# Side-chain swaps in a minibinder for 4-oxalocrotonate tautomerase

The target was 4-oxalocrotonate tautomerase.

Target sequence: MPRVKIDIRVGRSEEHKMNLLAAVHDALVESIKIPDDDRIQILHEHKKSNFEVPPNKTELFTIIEITLFSGRSVEAKRSLYRTITEKLEPLGIMKQDIMIILLEPTMENWGIRGLPASEINLGFKIDV

Starting binder: GLERDERHLEEVVRATRRSIRAGQSYAKEHRAAGAPEDAERIAFLEAAVVRNRAKLQRLIAELAEEERRVAAGEGDDGDDEIH

Folding the sequences together gives this model.
């Protein structure tokens, strides 16, 4: 059920953008064991004047915001960050250019099929 | 159960192969461009490929072991799907 939002500057090839989306999804599959078809991702491209890059970062600065169910340990999150970083390396994106933000709304703050997720059986456990 | 674990490993193997192909492609692209500043980037990409190849070998061994366990009838049928 994770939702991914990725913010980058314009200028990357279509192949690079496809590989970026695939790499982030692959990291979620590997690290938090979501099904491969549980893939909800939005890529936002910004004009250079609309996307400020800090002095210690490059044109490959990539901001990844992931919204997922709450309750995972710090160790699980550390693994997720490491796995995302490893999956982006083959695209030439170095760890200093990767910023990851996790949002963890509690179950009642997820509206699923018109109900709070806390009130329905989703058929899975959060144990990773 | 075991069948879900097998499918998960298969997905990770496929993802690792994608990572290797991407790294090789981008390293080759930078070599063809021939810019002097690319040497560090090429080395970085090649190191990533080496790490992923080692990971792939470990995953293939794990998948083979899981396939053997499933064939031995130790599978757990009807596991919940993870979301």
């Amino acid at each position: 059920m994770p939702r991914v939002k990725i913010d980058i500057r314009v200028g990357r090839s279509e192949e690079h953008k496809m590989n970026l989306l695939a790499a982030v999804h692959d990291a979620l599959v590997e690290s938090i064991k979501i099904p491969d078809d549980d893939r909800i991702q939005i890529l936002h491209e910004h004009k250079k004047s609309n996307f400020e890059v800090p002095p210690n970062k490059t044109e490959l600065f990539t901001i990844i915001e992931i919204t997922l169910f709450s309750g995972r340990s710090v160790e699980a999150k550390r693994s997720l960050y490491r796995t995302i970083t490893e999956k982006l390396e083959p695209l030439g994106i170095m760890k200093q250019d990767i910023m990851i933000i996790l949002l963890e709304p509690t179950m009642e703050n997820w509206g699923i099929r018109g109900l709070p997720a806390s009130e329905i059986n989703l058929g899975f456990k959060i144990d990773v | 159960g075991l069948e879900r674990d097998e499918r998960h490993l298969e997905e990770v193997v496929r993802a690792t192969r994608r990572s290797i192909r991407a790294g090789q492609s981008y390293a080759k692209e930078h070599r063809a461009a021939g810019a002097p500043e690319d040497a560090e980037r090429i080395a970085f990409l090649e190191a990533a490929v080496v790490r992923n190849r080692a990971k792939l070998q470990r995953l293939i061994a794990e998948l083979a072991e899981e396939e053997r366990r499933v064939a031995a009838g130790e599978g757990d049928d009807g596991d919940d799907e993870i979301h």

All structures and binding outcomes here were predicted by computation, and none was measured.

## Around the target's P90 loop

Round 1 made the swap G23W in the binder's first helix, and the model reported impaired binding. G23 had only grazed the target's P90, and the tryptophan variant could not be placed reliably on the target. There may have been too little room for a bulky ring beside that loop. The starting design remained the running best.

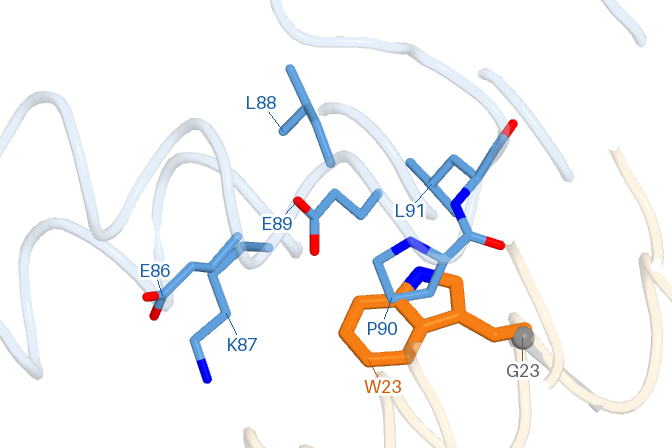
G23W laid onto the earlier design's pose near target E89, P90 and L91, with the old side chain gray, the new one orange and target residues blue. Dashes in these pictures mark polar contacts in a single prediction; only those that persist from model to model count as bonds in the text.

Given F44H/K55M in round 2, the model expected greatly diminished binding. On the binder's second helix, F44 had rested against target E89, G92 and M94, while K55 had formed a salt bridge with target E30 despite the like charge of target K87 nearby. The variant had no dependable pose and was dropped. A more polar ring at 44, the missing charge at 55, or both could have been responsible.

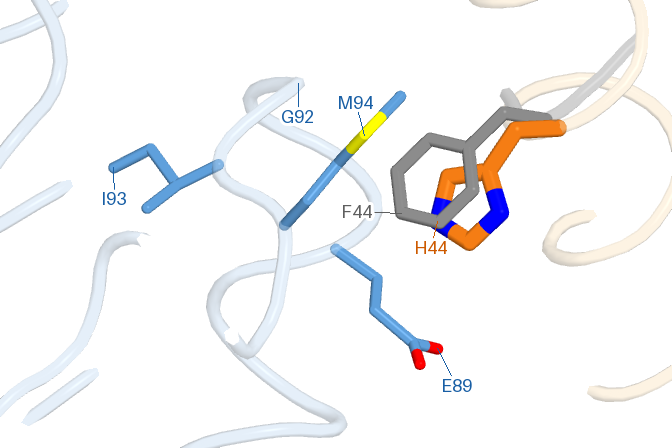
F44H laid onto the earlier design's pose beside target E89, G92, I93 and M94.

## The patches around target D26 and M94

For the E11Y variant in round 3, predicted binding strength grew sharply. E11, on the first helix, had leaned on target V29. Tyrosine kept that contact, spread onto target D26 and D36, and hydrogen-bonded to D26. A neutral ring probably suited this surface because it covered more of it and took a negative charge away from the aspartates. Elsewhere, binder A48 met target P90, and binder R41 lost a hydrogen bond to the backbone of target G92. E11Y was carried forward.

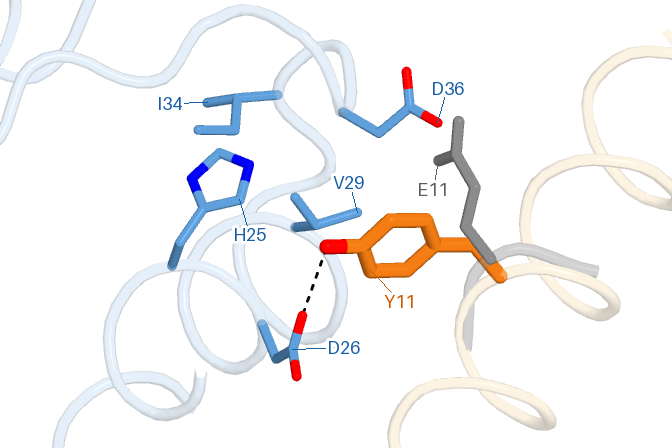
E11Y with target D26, V29 and D36.

In round 4, the binder bearing F44L was predicted to engage the target less tightly than the running best. Phenylalanine had by now spanned target E89, G92, I93 and M94, whereas leucine reached only M94. Binder Y26 also lost its hydrogen bond to target N19, and binder A48 left target P90, although Y26 and R41 gained contacts along the same loop. Hydrophobic character alone seemed insufficient without the breadth of the ring, and F44 stayed.

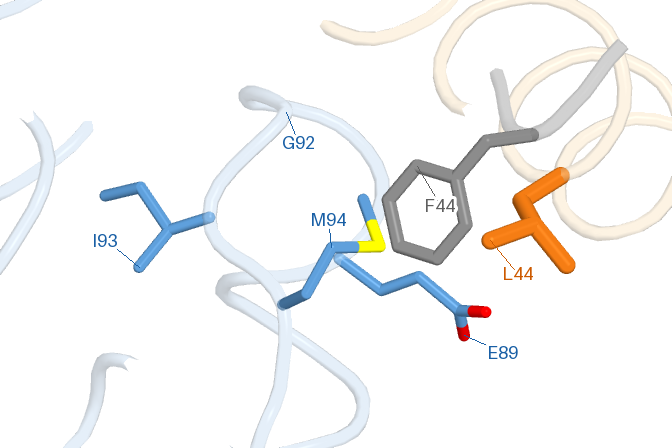
F44L with target E89, G92, I93 and M94.

Model output for Y11R in round 5 showed severely impaired binding. Arginine might have seemed a natural partner for target D26 and D36, but no trustworthy pose emerged to replace the tyrosine's contacts. Since glutamate had also fared much worse than tyrosine, the position appeared to prefer a ring to a flexible chain of either charge. Y11 was retained.

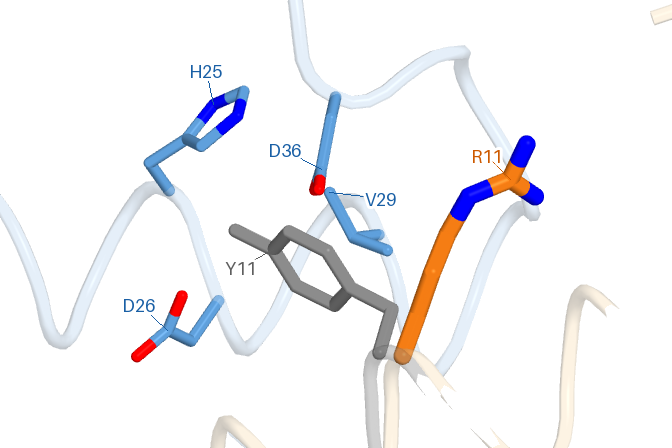
Y11R with target H25, D26, V29 and D36.

With A15R in round 6, binding was expected to be much diminished. A15, a turn farther along the first helix, had sat against target D26, and the model could not settle on a placement for the variant. The likely problem was space, since an opposite charge offers little where only a small side chain fits. The swap was discarded.

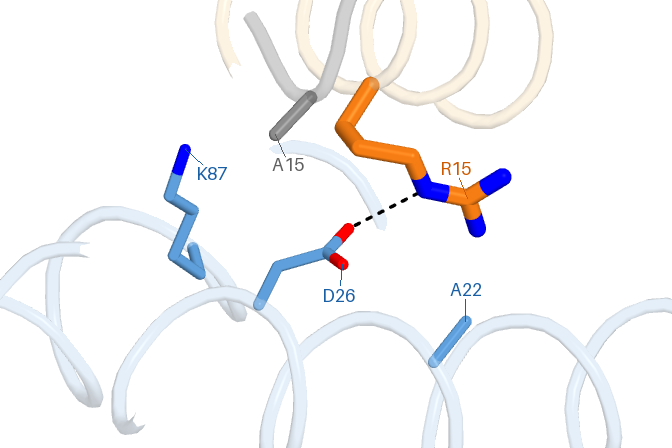
A15R with target A22, D26 and K87.

## Facing target P90 and E15

For L45V in round 7, the computed strength of binding grew. Both leucine and valine lay against target P90 from the second helix, so the differences appeared elsewhere. Binder S25 gained a hydrogen bond to target E15, binder Y26 met target G92, and binder R41 met target L60. The Y26 bond to target N19 and the F44 contact with target I93 disappeared. The shorter side chain may have let the helices settle differently while still covering the proline. L45V joined E11Y in the running best.

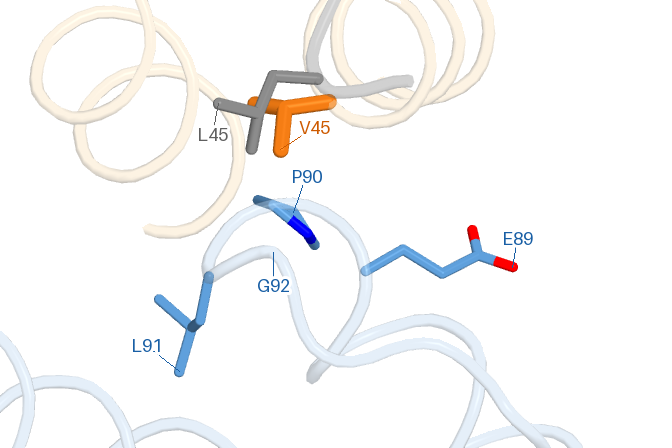
L45V with target E89, P90, L91 and G92.

The binder bearing S25N in round 8 engaged the target about as tightly as the running best, according to the model. Serine's hydrogen bond to target E15 gave way to a glancing contact from asparagine, suggesting that this bond contributed little by itself. S25 stayed.

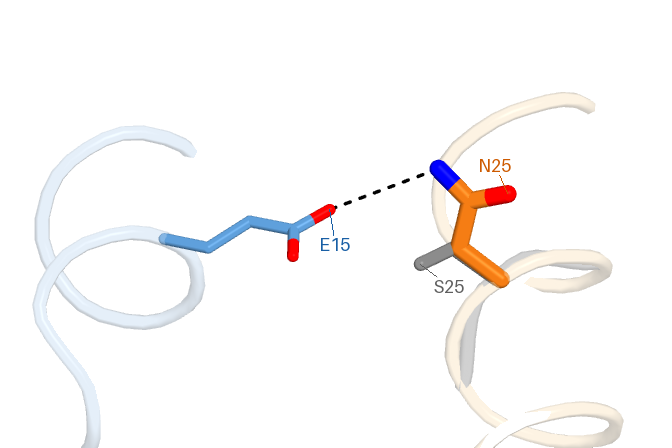
S25N with target E15.

For V45E in round 9, the model reported heavily impaired binding. Valine had covered target P90, while the glutamate variant had no reliable pose. Pressing a carboxylate against a nonpolar proline ring would cost it water and offer no partner in return, which may explain why both hydrophobic residues did better. V45 was kept.

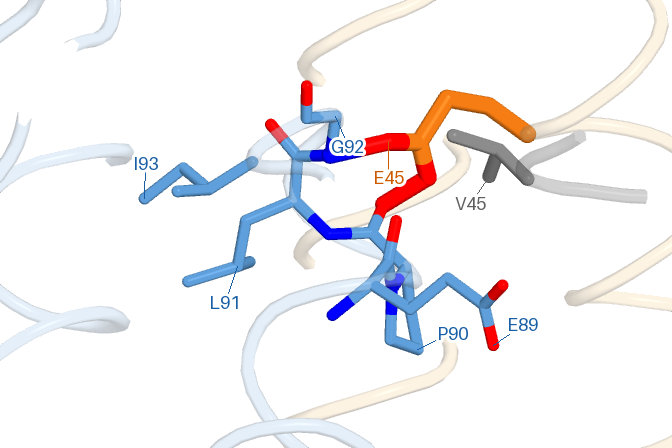
V45E with target E89, P90, L91, G92 and I93.

## Along the target's charged helical surface

Given H8R/A22K in round 10, the model expected far weaker binding. Binder H8 had lain against target E30 and K33, but arginine kept only K33. Binder A22 had brushed target N19, P90 and L91, and lysine pressed against N19. Binder S25 lost its bond to target E15 and binder A48 lost target P90, although binder R41 gained target M94. The longer side chains may have displaced the first helix, but neither swap was tested alone. Neither was kept.

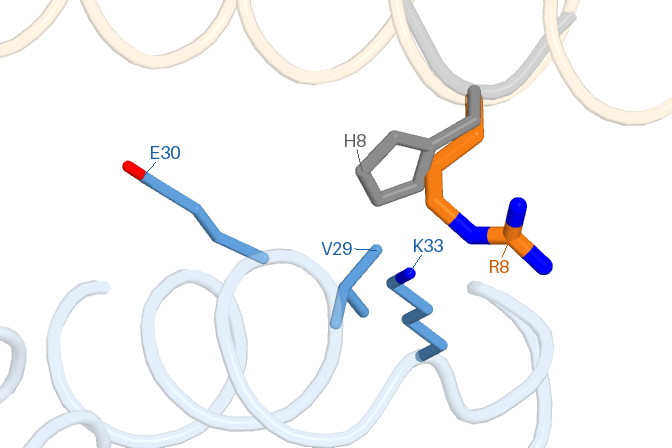
H8R with target V29, E30 and K33.

For the R14E/R51A variant in round 11, predicted binding strength persisted at about the same level. Binder R14 had only skimmed target D36, while binder R51 had formed a salt bridge with target E89. Neither replacement held a steady contact. The bridge thus appeared dispensable, as is common when water competes for both charges. The running best was unchanged.

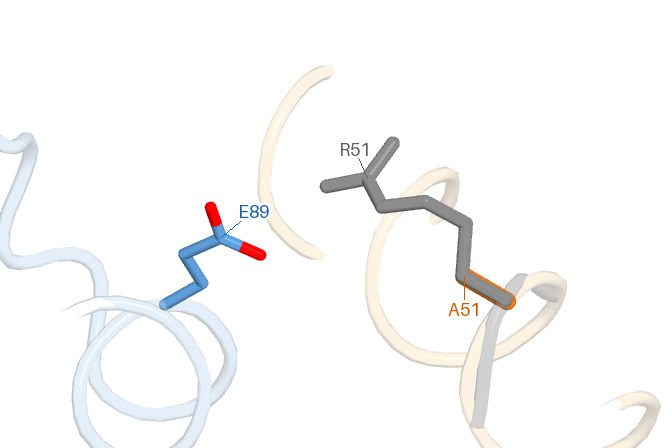
R51A with target E89.

In round 12, the binder bearing V12S/R18N was modelled as holding the target less tightly than the running best. Binder V12 had nestled against target E30, which serine scarcely reached, and asparagine offered no steady contact in place of the R18 salt bridge to target D26. Binder H8 also slipped off E30. The cost could have come from lost packing, lost charge pairing or both, and the pair was set aside.

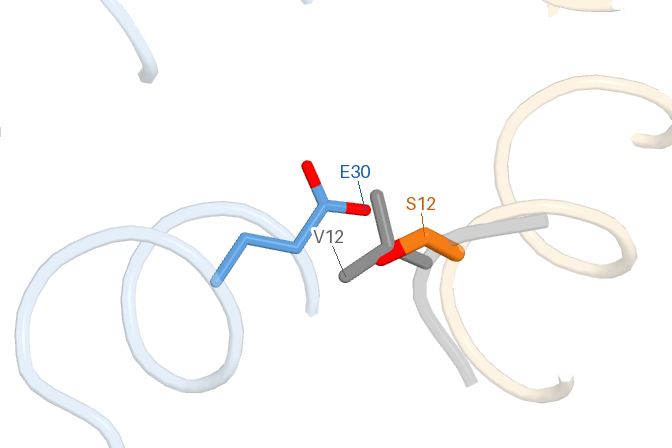
V12S with target E30.

Model output for K55R in round 13 showed essentially unaltered binding. Like lysine, arginine bridged to target E30 while lying near the positive charge of target K87. Either basic residue seemed adequate, and K55 stayed.

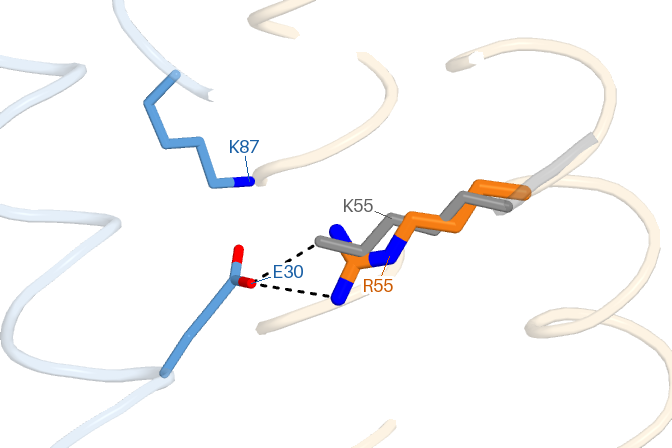
K55R with target E30 and K87.

## The first helix and the margins of the interface

Given G23L in round 14, the model expected sharply diminished binding. Leucine made fuller contact with target P90 than glycine had, but binder V45 lost its hold on that proline and binder S25 lost its bond to target E15. A new salt bridge from binder R7 to target D36 did not compensate. Together with G23W, this suggested that bulk at position 23 obstructed the fit around the loop. G23 was retained.

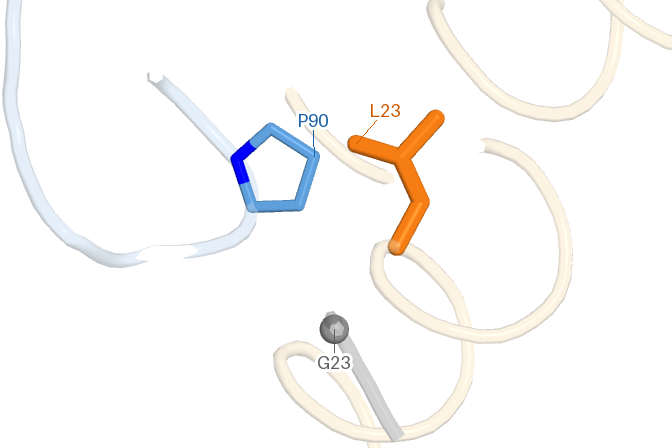
G23L with target P90.

For H30L/E66V in round 15, predicted binding strength rose. Neither binder position, 30 on the first helix or 66 on the second, touched the target steadily before or after, so direct contacts did not explain the gain. Elsewhere, binder Y26 met target H16, binder E29 exchanged an unfavorable approach to target E15 for a hydrogen bond to target S13, and binder R41 left target G92. An indirect adjustment of the helices was plausible, though it could not be assigned to either swap. Both were carried forward.

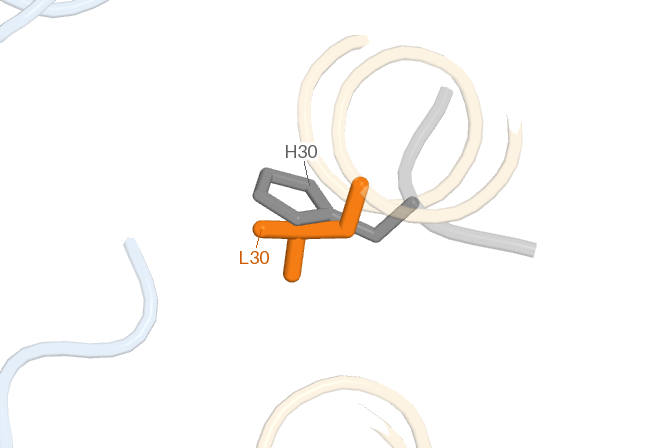
H30L, with no target residue close enough to be drawn.

The binder bearing Y11F/S25N in round 16 was predicted to engage the target about as tightly as the running best. Phenylalanine lacked tyrosine's hydrogen bond to target D26 but still covered target D26, V29 and D36. Asparagine this time preserved the bond to target E15. The result suggested that the ring at position 11 mattered more than its hydroxyl. Neither swap was adopted.

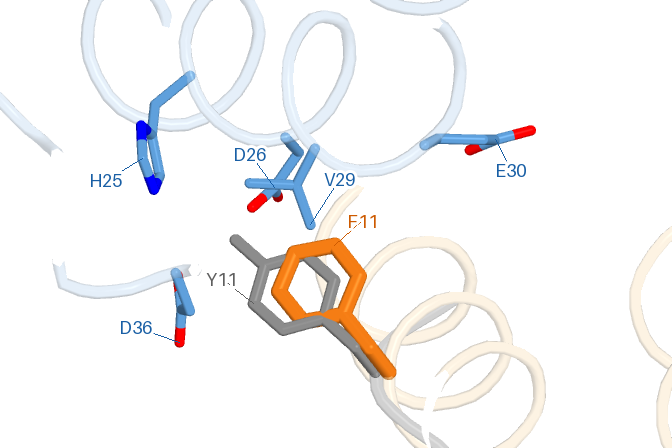
Y11F with target D26, V29 and D36.

## The interface as a whole

The best design overall carried E11Y/H30L/L45V/E66V. Its predicted binding was far better than that of the start, and its interface was modelled with confidence.

Final binder: GLERDERHLEYVVRATRRSIRAGQSYAKELRAAGAPEDAERIAFVEAAVVRNRAKLQRLIAELAEVERRVAAGEGDDGDDEIH

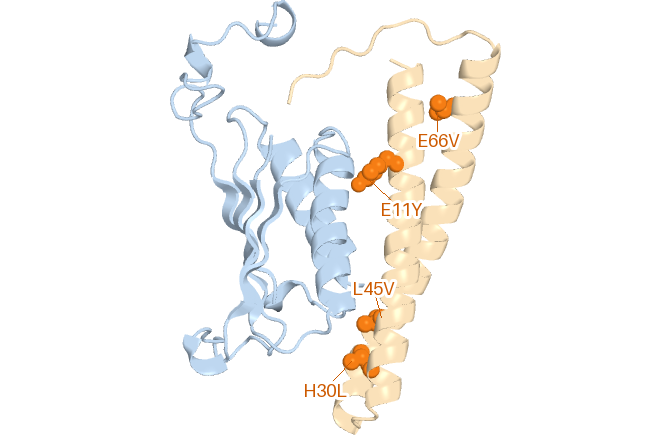
The whole final complex, with the target pale blue, the binder pale orange and the side chains of E11Y/H30L/L45V/E66V as orange spheres.

The predictions favored a binder with aromatic rings at two positions: tyrosine or phenylalanine at 11, across target D26, V29 and D36, and phenylalanine at 44, across target E89, G92 and M94. Against target P90 they favored a compact hydrophobic residue at binder position 45, with valine ahead of leucine. They also favored keeping binder A15 and G23 small.

Paired swaps gave less certain support for keeping binder H8, V12, R18 and A22, and for a positive residue at 55 facing target E30. The binder's R51 salt bridge and S25 hydrogen bond appeared optional, while L30 and V66 helped as a pair without steady target contact. The swaps to avoid, by these predictions, were a charge at 11, an acid at 45, a large side chain at 15 or 23, and anything that gave up the broad nonpolar ring at 44.